# Substitutions in a minibinder against an actinomycete ROK family protein

The target is a ROK family protein from Actinomycetes.

Target sequence: MVRRRAGAGAAAIALIGSGVGACVDHGDILAEDRTSLALEWGHTTVQLRGRRCRCGSIGCLEAYAGAEALRERWREAGGPLPEDADDETALAALLAAAYPPPGGPAPDRIALSLLDETAECLGAALADLVNLFLPERILLGGWAGLLLGPHLLPEIRRYANEYALRHAAARTTIEMGRLGPDAVTVGAATLPLADFLTRGGSRPAPGPRPEGTGAPSRTATEAVRNRHRTRAS

Starting binder sequence: DEEQMEFIGEVFEEILEDLQEFSENDNEEVAKYATEAYNLMKKFIKSYEKGEMNYEEQMELIKKIAKALKKLEEAYAQ

Co-folded model of the target and the binder:
């Protein structure tokens, strides 16, 4: 068994849910002392002067590729959607519109265009992880990622290879997140990061920072918050 | 076209393998929602490939899968 180090042999987990987050595993993968680097990947800029993100910045990856963002983008494009649809309902409507079953209606061109844009944003942002961390593998997960991946993974891979340095991309695979013991362990390490990235740092939701959140959760969950206030422009 | 369908099916099968592993998790809520997601996704793949569901049925099934996956994620985070 070979230990992994930052920048060589590392694995990255990219979680797409209501928001977007990532983690890179730099440390010793032996069970007791795993070290994961939390990344504000969802708040990296994919579009200058782009969409406003909930964190207060402009052009964040999350504002394009998170399920909440997809709901808003689908609604703005005139996609049919109940007024009070949640993110799950909106993603289901978007995917059903883009990928109707055999014998059904023609694929909705607006839905397809929206999802291609999303795949490009994800691909470009994953290429940044490739260039910066040189991981062996990037695992795409999260509840929305698992639904998007079967349809978008080929285009995400093409865009990532197009945007990444050729030699770095040649050493990296982008796969759906494996949910086995290793993927579960890495996913557990990144879940607090996803909470932080989606809720903002000291952002009240409905107001207060959870100074003393005291919330019963996994030990690392409380430490991470969306850094919305530090990126406002 | 046929290559896209085959690839999509392969990705779904990999996800199903992972869900099956989670369905045996010691945490009862994790196992419950993994089993739910597994059964729903297996039904979706089967019906989709055969063209045996209409648009509304497809949307409802994807929605149920999404909700089960989100609950699985929440249960695992506890």

All structures and binding changes described here come from computational prediction, and none has been measured in the laboratory.

## The Trp143 surface and the first helix

The first mutant combines D18E, E21R, A66P and L69E. In binder helix 1, Asp18 forms a salt bridge with target Arg178, which Glu21 grazes; in helix 3, Ala66 and Leu69 lie against target Trp143. The mutant falls far behind in the prediction and yields no reliable pose. Proline may distort the helix, and glutamate probably suits a nonpolar patch poorly.

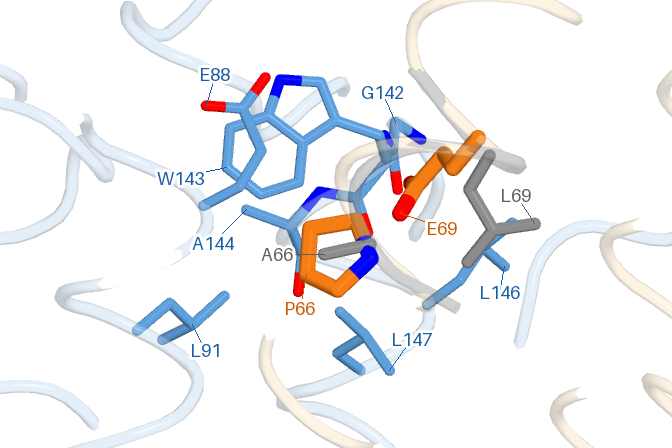
L69E and A66P, laid onto the earlier pose near target Glu88, Trp143 and Leu146, with old side chains gray, new ones orange and target residues blue. The close-ups each come from a single predicted structure, whose polar contacts are dashed; some don't hold up in repeat predictions, and the text doesn't count them.

Q4H, F12Y and M59P alter binder Gln4, which has no stable contact, Phe12, on target Pro150, and Met59, on target Ala92 and Ala93. The modelled interface improves, and this mutant becomes the parent. Tyr12 keeps its contact, His4 brushes target His151, and Pro59 meets target Ala96 in a shifted pose. Proline may be tolerated because it lies near the start of helix 3.

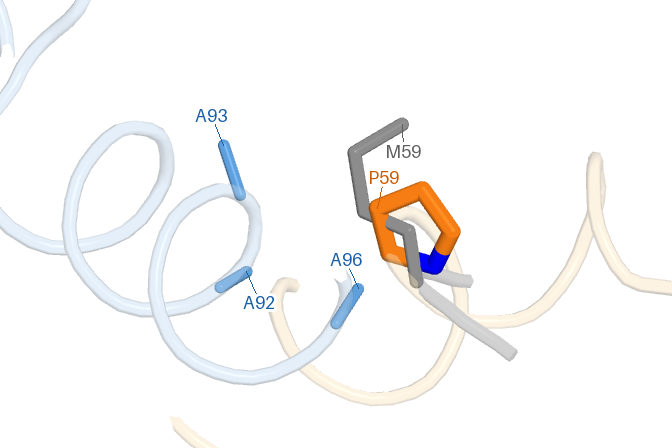
M59P beside target Ala92, Ala93 and Ala96.

E14W, I62L and E73W replace binder Glu14, just reaching target Arg178, Ile62, on target Ala92, Leu95 and Ala96, and Glu73, hydrogen-bonded to the target Trp143 backbone. The mutant ranks worse. Leu62 keeps the same partners and both tryptophans find nonpolar contacts, but these may not repay the lost hydrogen bond.

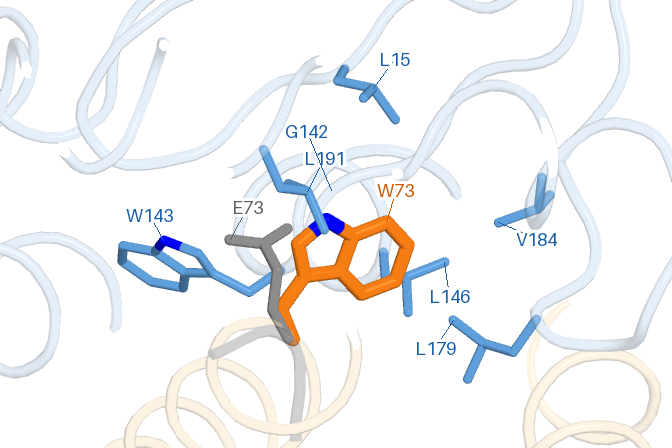
E73W among target Leu15, Gly142, Trp143 and Leu179.

The next mutant carries E14K, E17M, F22Y and Y76N. Binder Glu14 and Glu17 skirt target Arg178, Phe22 rests on target Leu179 and Val184, and Tyr76 also contacts Val184. It scores far below the parent. The binder adopts a different pose, in which none of the new residues holds a contact. Losing acidic groups near the arginine may contribute.

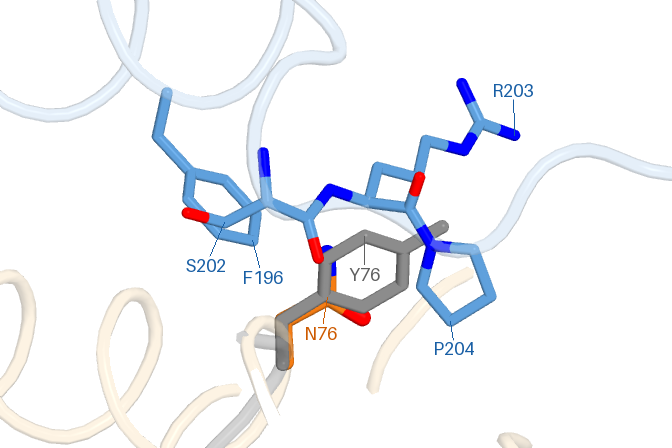
Y76N, with the old binder laid onto the new pose, near target Phe196, Ser202, Arg203 and Pro204.

## The Ala92 helix and the proline-rich loop

F7Y, S47K, I62L and A66L change binder Phe7, on target Leu153 and Pro154, Ser47, without a stable partner, Ile62, on the target's Ala92 helix, and Ala66, on target Glu88 and Trp143. This combination comes out ahead in the prediction and is carried forward. Leu66 adds target Leu91, Ala92 and Leu147, plausibly filling a hollow that alanine leaves open. Tyr7 and Leu62 each lose a partner and Lys47 finds none, though no substitution is tested alone.

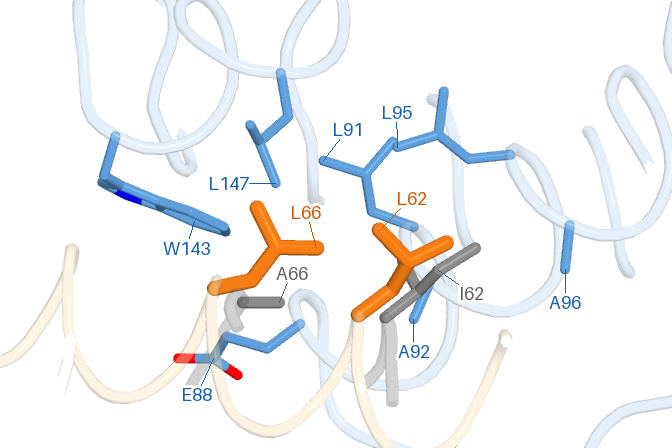
A66L and I62L against target Glu88, Leu91, Ala92, Trp143 and Leu147.

I8P, Y48M, Q58Y and P59A involve binder Ile8, on target Pro150 and His151, Tyr48, on target Pro101 and Pro102, and Gln58 and Pro59, both on target Ala96. The predicted ranking is essentially unchanged, and the parent stays. Tyr58 spreads across target Tyr99 to Pro101, perhaps offsetting the reduced contact at the other three positions.

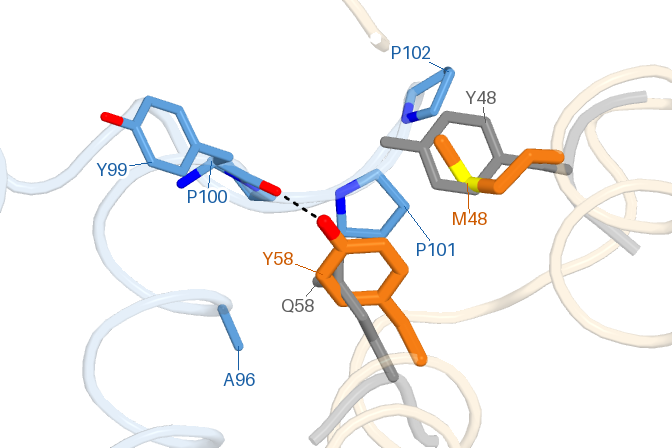
Q58Y and Y48M along target Ala96 and the Tyr99 to Pro102 loop.

## Contacts around Pro150, Arg178 and Trp143

In the parent, binder His4 hydrogen-bonds to the target Pro150 backbone, Glu17 pairs with target Arg178, and Leu69 leans on target Trp143. With H4P, E17M and L69E, the modelled interface deteriorates sharply. Pro4 and Met17 make no lasting contact. Glu69 lies against target Trp143 and Leu146, where shielding its charge from water is probably costly.

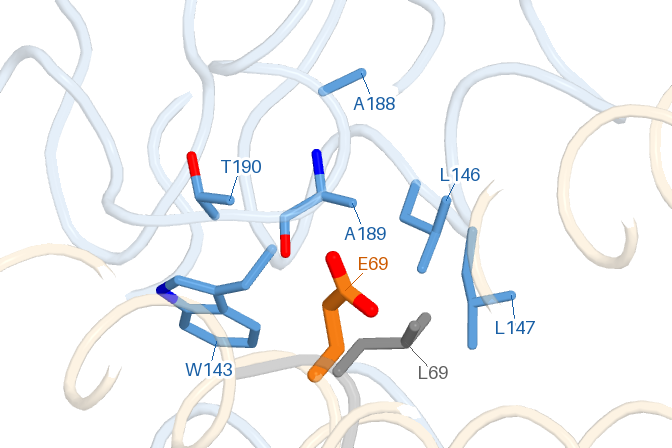
L69E beside target Trp143, Leu146 and Leu147.

H4Y, Q58R, P59W and L66E replace the same His4, binder Gln58 and Pro59 on target Ala96, and Leu66 in its hollow. The mutant ranks far worse, and no dependable pose emerges. One possible cause is that Glu66 would bring negative charge into nonpolar surroundings next to target Glu88.

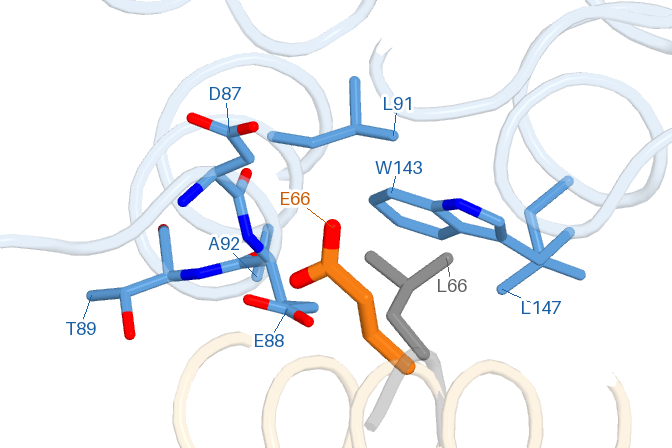
L66E, laid onto the earlier pose, among target Glu88, Leu91, Trp143 and Leu147.

Y7W, I8W, E14D and L19Y all lie in binder helix 1, where the original residues touch target Leu153, Pro150, Arg178 and Leu179, respectively. The result is far behind the parent in the prediction. Both tryptophans reach new partners, but Asp14 loses the arginine and Tyr19 moves to target Leu146. The added bulk may displace the helix from a better fit.

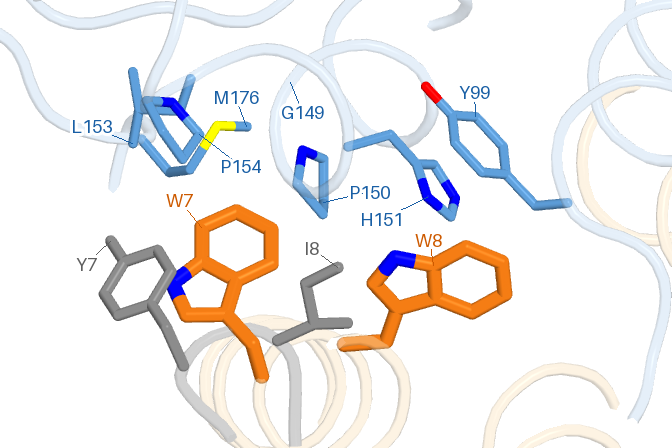
Y7W and I8W near target Tyr99, Pro150, His151 and Leu153.

I15L, N54D and L69N alter binder Ile15 and Asn54, which graze target Leu146 and Pro101, respectively, and Leu69 on target Trp143. This mutant scores far below the parent. Leu15 reaches target Leu179, Asp54 remains peripheral, and Asn69 still touches the tryptophan. Together with the L69E mutants, this suggests that polarity at position 69 is unfavorable even without charge.

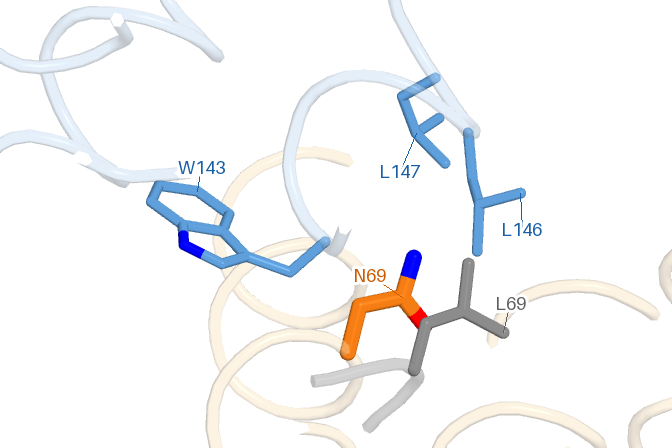
L69N beside target Trp143, Leu146 and Leu147.

## The surroundings of Leu147 and Glu88

Y12N, Y48H and I65V shrink binder Tyr12 and Ile65, both on target Leu147, and Tyr48, on target Pro101 and Pro102. The modelled interface deteriorates markedly. Asn12 loses its contact, while His48 and Val65 scarcely reach their partners. Reduced nonpolar coverage is a likely reason, although Met48 also loosens the loop contact in a mutant that holds level.

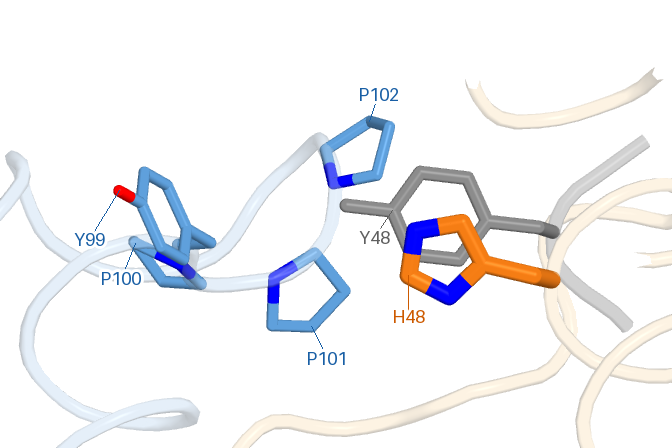
Y48H beside target Pro100, Pro101 and Pro102.

L66T, K67M and Y76Q replace binder Leu66 in the hollow, Lys67, salt-bridged to target Asp86 and Glu88, and Tyr76, now without a stable partner. The mutant ranks far worse. Gln76 reaches target Val184, but Thr66 gives up target Leu91 and Ala92, and Met67 cannot form salt bridges. Either loss could explain the decline.

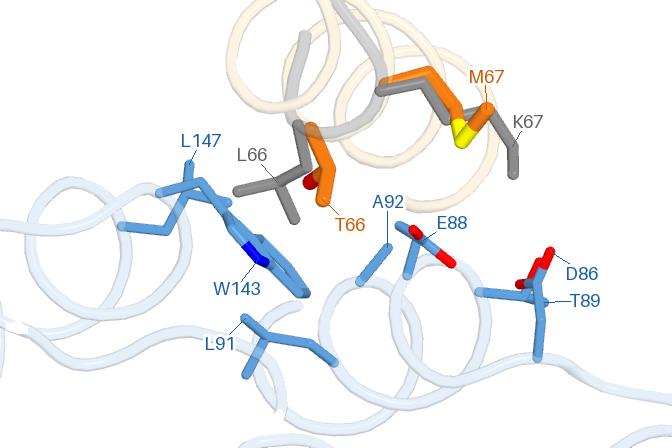
L66T and K67M near target Asp86, Glu88, Leu91 and Trp143.

E17R, L19V, L66F and A77L change binder Glu17, paired with target Arg178, Leu19, on target Leu179, Leu66 again, and Ala77, which has no regular contact. They come out behind in the prediction. Phe66 adds target Leu95 and Ala144, and Leu77 makes only glancing contacts. However, Val19 hardly reaches its partner, and Arg17 loses the salt bridge and may repel the target's arginine.

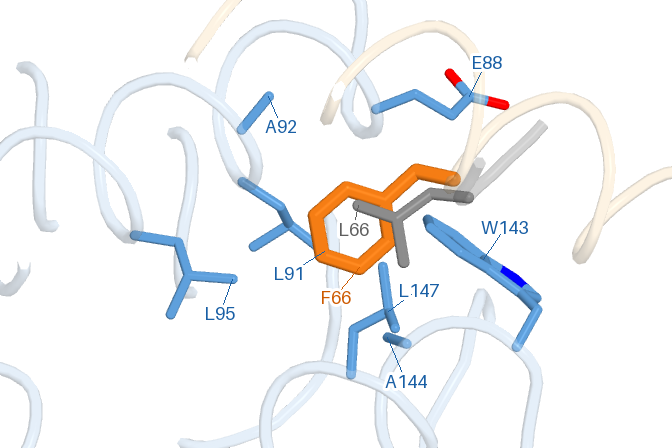
L66F among target Leu91, Leu95, Trp143, Ala144 and Leu147.

L66F next accompanies Y7D, M41S and K63V. Binder Tyr7 rests on target Leu153, Met41 grazes target Leu147, and Lys63 lies on target Thr89. The mutant scores far below the parent. Phe66 again broadens its contacts and Val63 adds target Ala92, but Asp7 and Ser41 touch nothing consistently. These polar replacements may account for the larger decline, leaving the effect of phenylalanine unresolved.

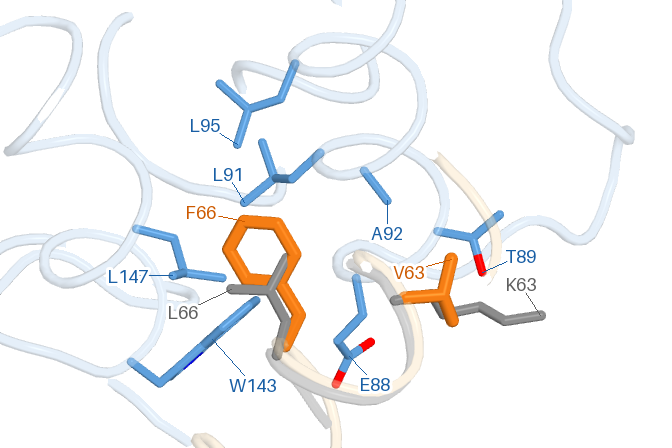
L66F and K63V near target Thr89, Ala92, Leu95 and Trp143.

F22L, K63A, K70R and Y76M alter binder Phe22, on target Leu179 and Gly180, Lys63, on target Thr89, Lys70, on target Glu88 and Trp143, and the unengaged Tyr76. The modelled interface improves, making this the new parent. Arg70 keeps the salt bridge to Glu88 and adds a hydrogen bond to target Ser18, while Met76 settles against target Pro181 and Ala183. These gains may outweigh the lighter contacts of Leu22 and Ala63.

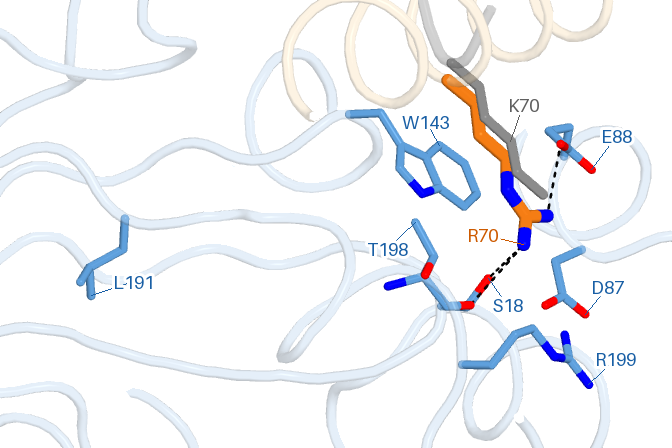
K70R among target Ser18, Glu88 and Trp143.

## What the predictions favor

This last mutant is the best overall, ranking far above the starting design with a confidently predicted interface. It carries Q4H, F7Y, F12Y, F22L, S47K, M59P, I62L, K63A, A66L, K70R and Y76M.

Final binder sequence: DEEHMEYIGEVYEEILEDLQELSENDNEEVAKYATEAYNLMKKFIKKYEKGEMNYEEQPELLAKILKALRKLEEAMAQ

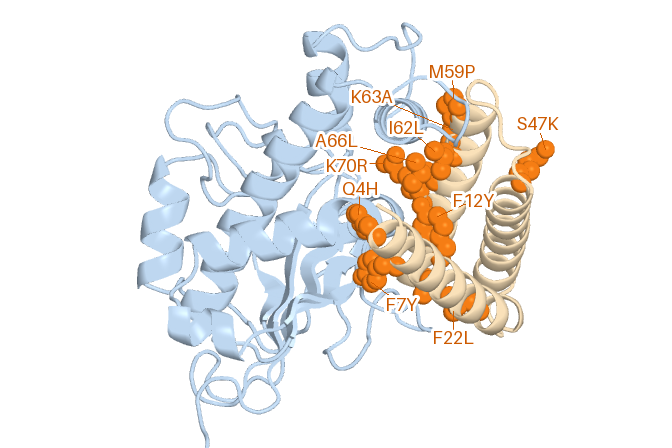
The final complex, with the target pale blue, the binder pale orange and side chains that differ from the start as orange spheres.

Because substitutions come in groups, preferences at individual positions remain inferences. The predictions favor leucine at binder positions 66 and 69, covering target Trp143 and its neighboring leucines. Beside this core, they favor basic residues at 67 and 70 facing target Asp86 and Glu88, and Glu73 bonded to the Trp143 backbone.

In binder helix 1, the favored pattern places His4 and Tyr7 along target Pro150 to Pro154, Tyr12 on Leu147, acidic residues at 14, 17 and 18 around Arg178, and Leu19 on Leu179. Binder Tyr48 and Met76 cover the target's Pro101 and Pro181 loops.

The predictions argue against polar residues at 66 or 69, proline in the middle of helix 3, and loss of the charge pairs. Extra bulk is no reliable remedy: every mutant that introduces tryptophan ranks worse, even when it gains contacts.